A lone histidine sat at the edge of a patch of leucine, isoleucine and valine side chains, with a cluster of acidic residues nearby. This helical surface belonged to the target, flagellar assembly protein H from an unclassified member of the Erysipelotrichaceae.

Target sequence: MEEGLKKGFEKGIENGIEKGIEKGIQKGIEKGIEEGLEKKGKILLKSLVLHKYRIDDDWVETLSDQQIDEAVINVLECDTYEALKDKLKK

Starting minibinder, 87 residues: MSEEDKKAFGKILKDMLIEYLSGPTEQLKELLKAAESPEKFYELLKKRGEKLGINPENFPKSEVERAAKMAKEEVERVLEEREKEES

Backbone model:
Amino acid sequence: MEEGLKKGFEKGIENGIEKGIEKGIQKGIEKGIEEGLEKKGKILLKSLVLHKYRIDDDWVETLSDQQIDEAVINVLECDTYEALKDKLKK
Amino acid sequence: MSEEDKKAFGKILKDMLIEYLSGPTEQLKELLKAAESPEKFYELLKKRGEKLGINPENFPKSEVERAAKMAKEEVERVLEEREKEES
Repeated sequence: MEEGLKKGFEKGIENGIEKGIEKGIQKGIEKGIEEGLEKKGKILLKSLVLHKYRIDDDWVETLSDQQIDEAVINVLECDTYEALKDKLKK
Repeated sequence: MSEEDKKAFGKILKDMLIEYLSGPTEQLKELLKAAESPEKFYELLKKRGEKLGINPENFPKSEVERAAKMAKEEVERVLEEREKEES
């Protein structure tokens, strides 16, 4: 069920600044945009990981926004998924 | 490349890809065209970095080339998906 929530939110960003946010107050608009950008960052990274390493893994869902920034550049440099995860571990 | 430079590059690349891949198909095609050459892709990175206050002059050409290839592949997948949904 968490995957369905992720898909719905992704759809919401693509269409649906119209749907959820238009009904919300100004505060809801700002929060919805921030949450959508964080979720899109995870979706982007999952796509990169899948296509380079052929791994579809929930590890990406555990990352902070800062870790996603680091991961995006490290996908370019790391030849293996294990190397990528090791770089982000500290 | 320093750790600060890596974080800067990653932030620029992430921000740019999210915006383009989330945007209209015309914008994706612009990214695809820019990704055809490292020089054009670097110009996009520079423009995005100026918006973020980051100068990409310290980004090695090899990393820009890798990023351009990655962006091209991702854009192609998204365009293909959108075309199927429209038909």

Every structure and outcome described here was a computed prediction, and none came from an experiment.

The binder met the target with two helices. On helix 1, Lys6, Lys7 and Lys14 formed salt bridges with target Glu77, Glu70 and Asp69, respectively, while Phe9, Leu13 and Leu17 covered hydrophobic side chains. On helix 4, Met70 lay against target Leu48 and Leu76. Each mutant was made from the best binder so far, called the parent.

Ala67 to Trp ranked worse than the starting design. On helix 4, the alanine had only grazed target Leu76. The indole reached target Ile73 as well, but binder Phe9 lost that same isoleucine, suggesting that the large ring displaced existing packing.

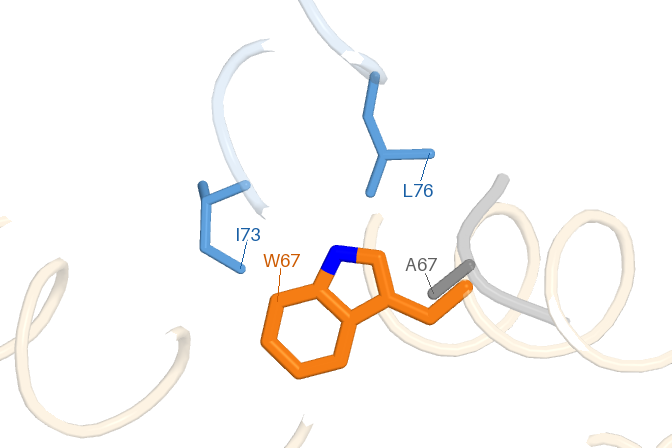
Ala67 to Trp beside target Ile73 and Leu76, with the old side chain gray, the new one orange and target residues blue. Throughout, dashed lines are the polar contacts of just the one model drawn; the text goes by what most predictions agree on, which may be fewer bonds.

Combining Lys7 to Ile, Lys14 to Asn and Arg66 to Glu gave a large predicted loss. The binder could no longer be placed reliably. Removing two lysines that paired with target carboxylates, while adding an acid on helix 4, plausibly spoiled the charge match.

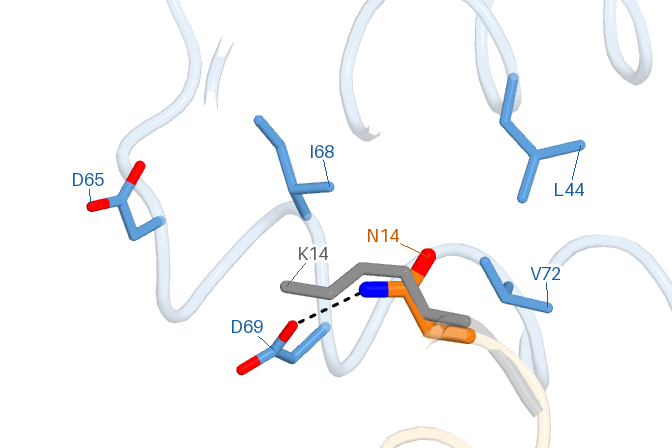
Lys14 to Asn near target Asp65, Asp69 and Val72.

The mutant carrying Lys6 to Phe, Lys14 to Arg and Glu74 to Ser was far inferior by the score. It altered two salt-bridging residues and the hydrogen-bond partner of target Ser47. With no dependable model of the complex, the damage could not be traced to any one mutation.

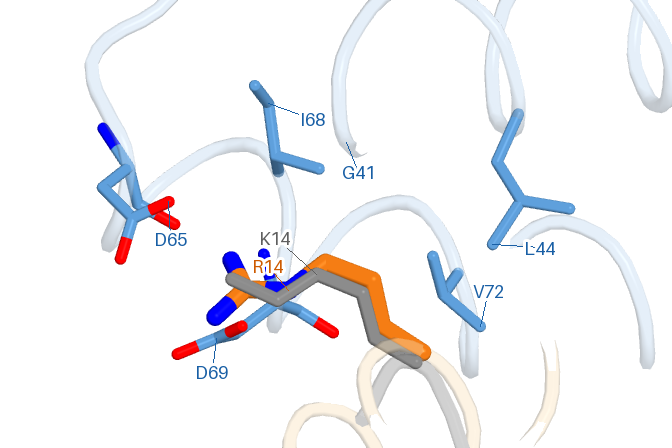
Lys14 to Arg, laid onto the parent's pose, near target Asp65 and Asp69.

Ile18 to Phe, on helix 1, was predicted to be deleterious. The ring kept the contact with target Lys40 and added Ile43, while binder Lys14 moved its packing from target Asp69 to Gly41 and Leu44. The extra bulk may have disturbed its neighbor.

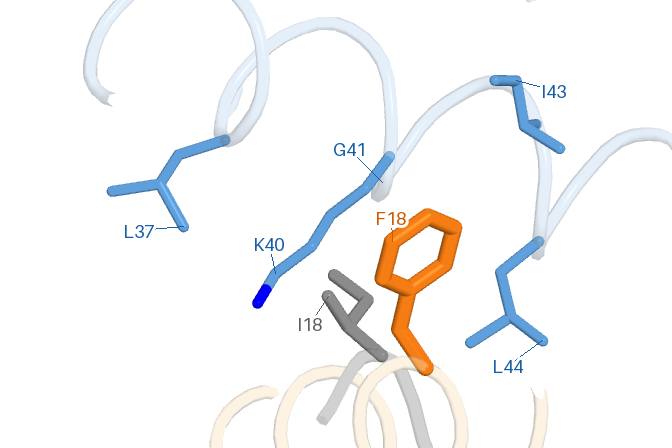
Ile18 to Phe among target Lys40, Ile43 and Leu44.

Phe9 to Met with Lys11 to Arg produced a predicted gain, and this mutant became the parent. Both helix 1 positions kept their partners, target Ile73 and Asp69 respectively, so the contacts did not explain the gain. A flexible methionine may have fitted better, or a guanidinium group may have suited the acidic surface.

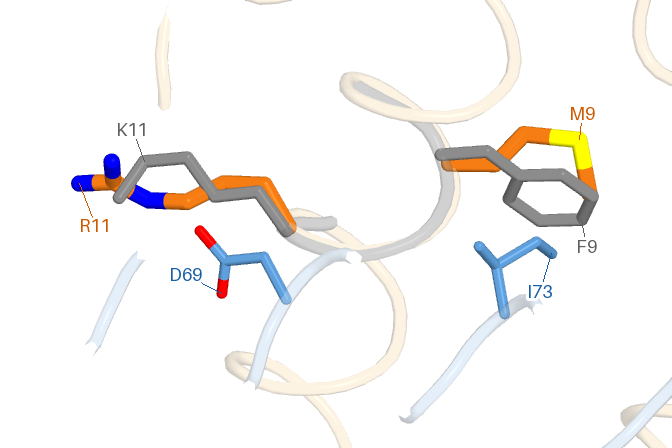
Lys11 to Arg and Phe9 to Met, with target Asp69 and Ile73.

Together, Glu3 to Lys, Lys7 to Arg and Glu83 to Ala ranked better, and all three were carried forward. None of these positions had a persistent contact in the parent, where Lys7 no longer held its original salt bridge. Now Lys3 lay against target Glu70 and hydrogen-bonded to the backbone of target Lys90, while Arg7 touched target Gln66 and paired with Glu70. Ala83 stayed out of contact. More positive charge at the start of helix 1 probably complemented the target's acids, although no mutation was tested alone.

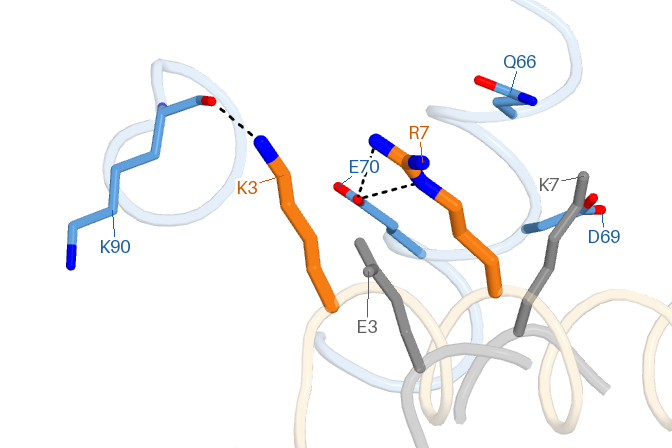
Lys7 to Arg and Glu3 to Lys, with target Gln66, Glu70 and Lys90.

A large predicted loss followed Arg7 to Lys, Glu74 to Ala and Glu81 to Tyr, and no reliable pose emerged. In the parent, Glu74 had hydrogen-bonded to target Ser47 and rested on Leu48, whereas Glu81 had no lasting partner. Shortening residue 74 was a plausible cause, though the other mutations could have contributed.

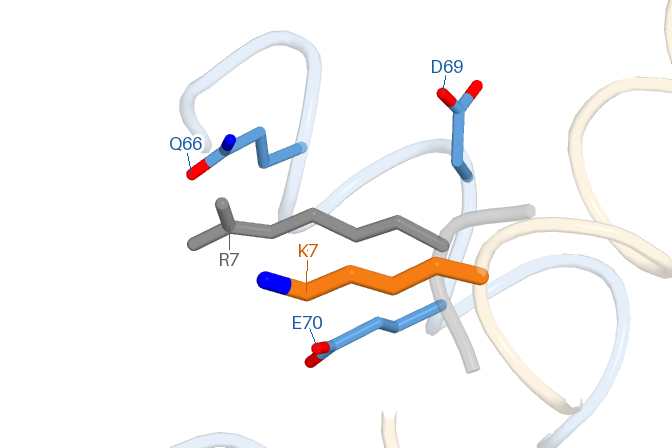
Arg7 to Lys beside target Gln66, Asp69 and Glu70.

Arg7 to Tyr, Arg11 to Asp and Val78 to Thr were jointly predicted to be strongly deleterious. The binder's placement became uncertain. Val78 had been out of contact, but the arginines had faced target Glu70 and Asp69, and an aspartate at position 11 would be expected to repel the latter.

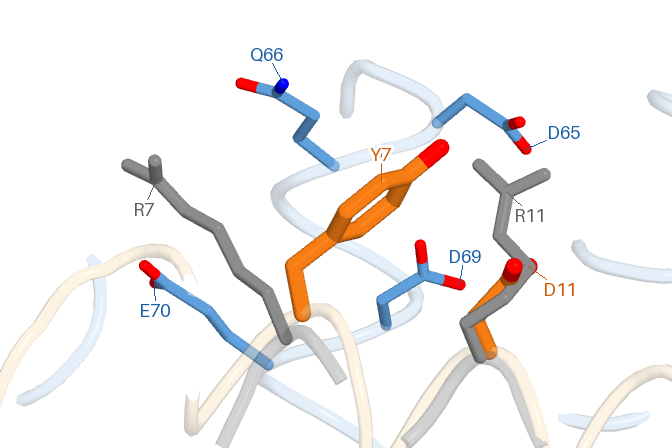
Arg7 to Tyr and Arg11 to Asp, laid onto the parent's pose, near target Gln66, Asp69 and Glu70.

Arg82 to Lys was predicted to be neutral, so the parent stayed. The exchange preserved charge at a helix 4 position where neither side chain consistently reached the target.

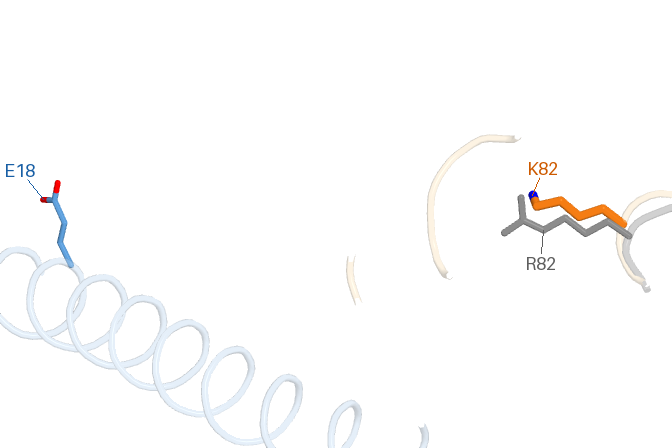
Arg82 to Lys, with target Glu18.

Pairing Arg11 to Met with Lys14 to Arg ranked far worse. Met11 still touched target Asp69, and Arg14 kept the salt bridges to target Asp65 and Asp69. However, the lysine's packing against target Gly41 and Leu44 disappeared, as did binder Ile18's contact with that leucine. Lysine offers a slim hydrocarbon stem as well as a charge, and arginine may have replaced only the charge. Losing the cation at position 11 could also have mattered.

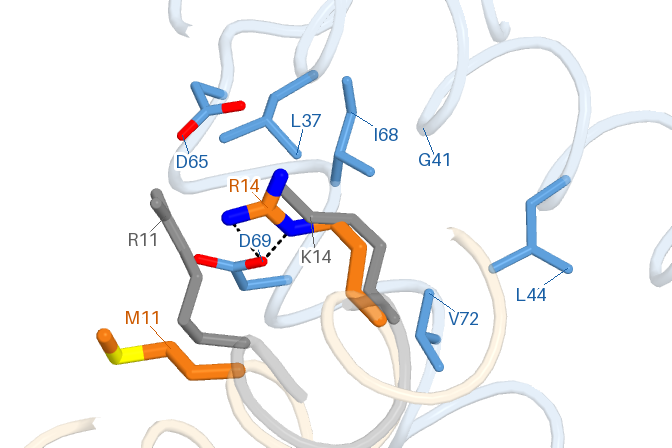
Lys14 to Arg and Arg11 to Met, with target Gly41, Leu44, Asp65 and Asp69.

With Lys14 to Asn, Ile18 to Ala and Arg66 to Lys, the binder was inferior by the score, and its pose shifted. Asn14 offered target Asp69 a hydrogen bond in place of a salt bridge, and neither Asn14 nor Ala18 reached target Leu44. Since Lys66 still lay on target Leu76, the shortened helix 1 residues seemed the likelier cause.

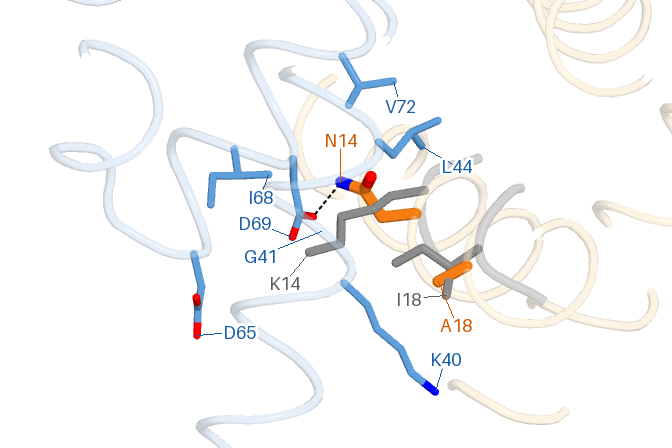
Lys14 to Asn and Ile18 to Ala near target Lys40, Leu44 and Asp69.

Arg66 to Glu alone ranked level with the parent and was not kept. Either side chain leaned on target Leu76, so this contact apparently depended little on charge. In hindsight, this pointed toward the lysine replacements in the earlier triple mutant containing Glu66, although that had a different parent.

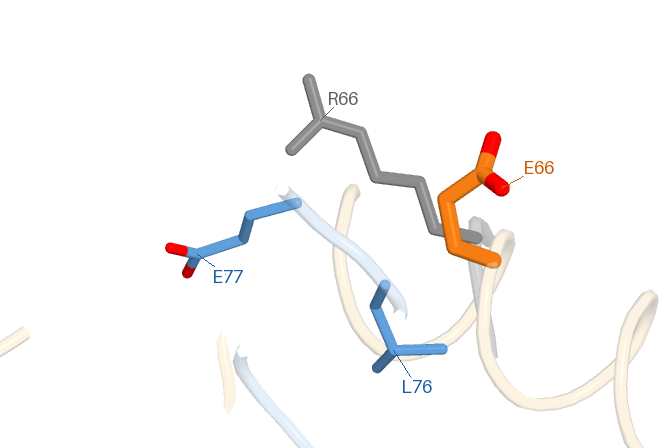
Arg66 to Glu beside target Leu76 and Glu77.

Glu81 to Ala brought neither a predicted gain nor a loss and was set aside. This helix 4 position had no stable target contact before or after.

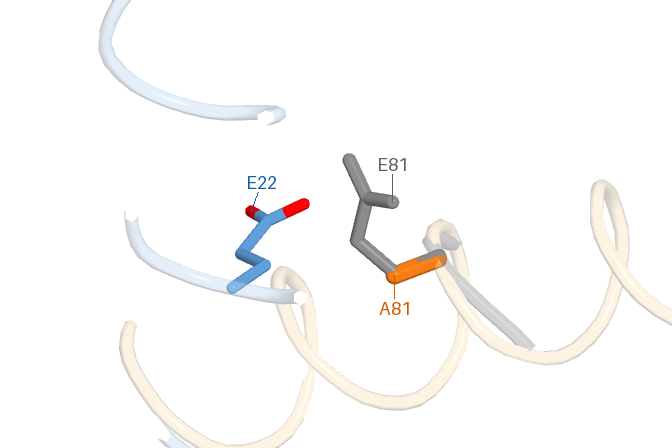
Glu81 to Ala, with the old binder laid onto the new pose, near target Glu22.

The combination of Arg7 to Ile, Glu81 to Ile and Lys84 to Phe was predicted to be neutral, leaving the parent in place. Ile7 kept target Gln66 but gave up Glu70, Ile81 merely brushed target Glu22 and Lys23, and Phe84 found no partner. The salt bridge at position 7 therefore seemed dispensable, unless the other mutations compensated.

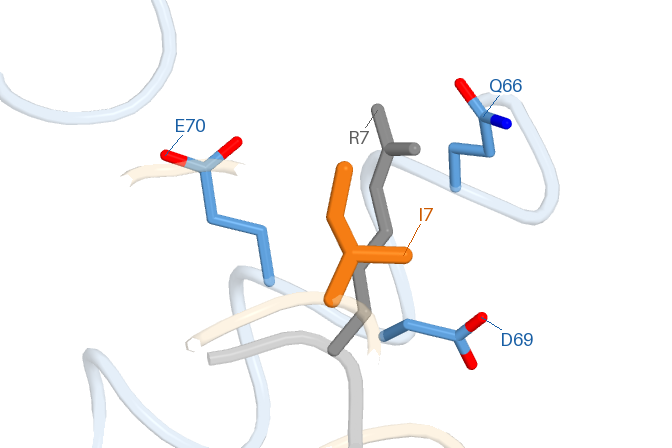
Arg7 to Ile beside target Gln66 and Glu70.

Ile18 to Ser plus Lys84 to Gln gave a predicted loss. Ser18 gained a hydrogen bond to the backbone of target Lys40 but no longer covered Leu44, while residue 84 remained out of contact. The new polar bond apparently did not repay the lost hydrophobic packing.

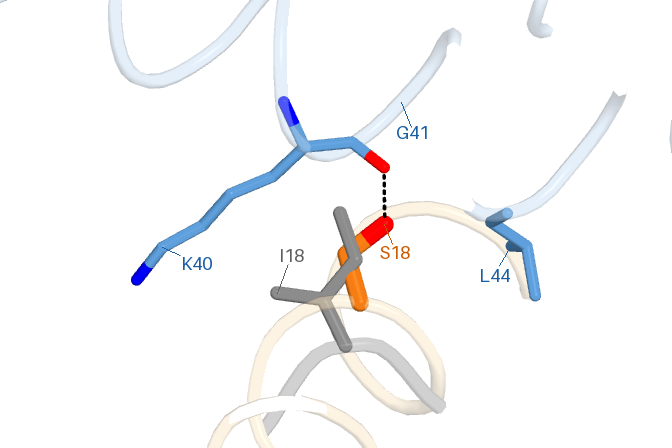
Ile18 to Ser, with target Lys40, Gly41 and Leu44.

Lys6 to Pro ranked far worse. The lysine had lain across target Ile73, hydrogen-bonded to Asn74 and paired with Glu77. Proline kept none of these contacts, and the binder moved. Lacking a backbone amide hydrogen, it may also have distorted helix 1.

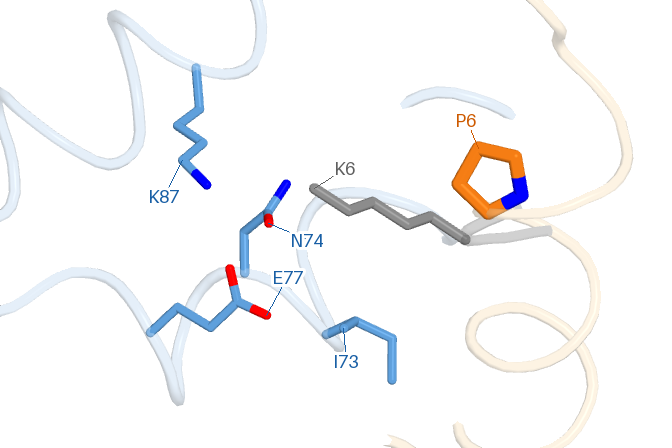
Lys6 to Pro near target Ile73, Asn74 and Glu77.

Glu74 to Met was predicted to be beneficial and was retained. Methionine gave up the hydrogen bond to target Ser47 and instead packed against Ser47, Leu48 and His51. As the pose shifted, binder Met70 reached target Lys52 and binder Glu73 hydrogen-bonded to target His51, although binder Lys14 lost its bridge to target Asp65. A long nonpolar side chain probably suited the surface around the leucine better than a carboxylate, which is costly to remove from water.

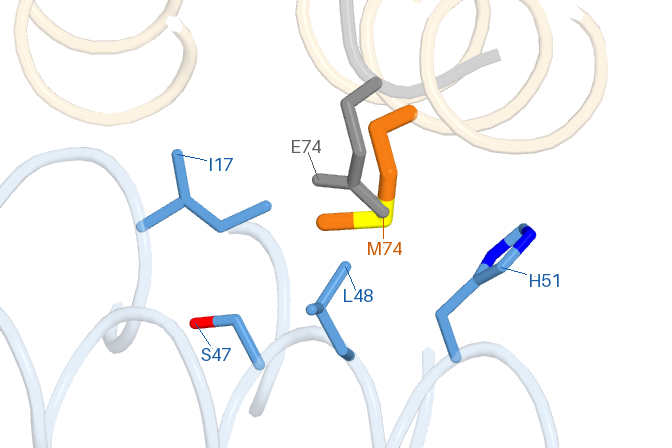
Glu74 to Met among target Ser47, Leu48 and His51.

This mutant was the best overall and ranked far better than the start. It carried Glu3 to Lys, Lys7 to Arg, Phe9 to Met, Lys11 to Arg, Glu74 to Met and Glu83 to Ala, and its interface was modelled with confidence.

Final sequence: MSKEDKRAMGRILKDMLIEYLSGPTEQLKELLKAAESPEKFYELLKKRGEKLGINPENFPKSEVERAAKMAKEMVERVLEERAKEES

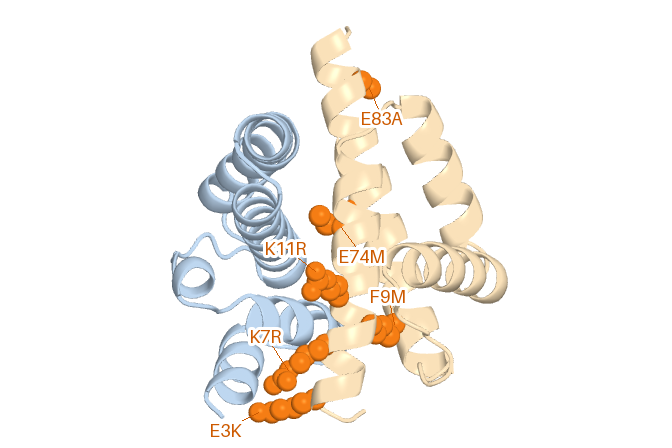
The final complex, with the target pale blue, the binder pale orange and side chains that differ from the start as orange spheres.

The predictions favored a positively charged helix 1 facing target Asp69, Glu70 and Glu77. Lysines at binder positions 6 and 14 combined salt bridges with packing, and every mutant replacing either ranked worse. Lys3 with Arg7, and Met9 with Arg11, were favored in combination. Position 18 did best as isoleucine, covering target Leu44 alongside binder Leu17. On helix 4, the preferred design placed methionines at 70 and 74 over target Leu48, with binder Glu73 engaging the target's histidine, while positions 66, 81 and 82 tolerated the single mutations tried. The changes to avoid, by these predictions, were aromatic bulk at 18 or 67, proline at 6, and combinations that shortened 18 or 74 or stripped several positive charges from helix 1.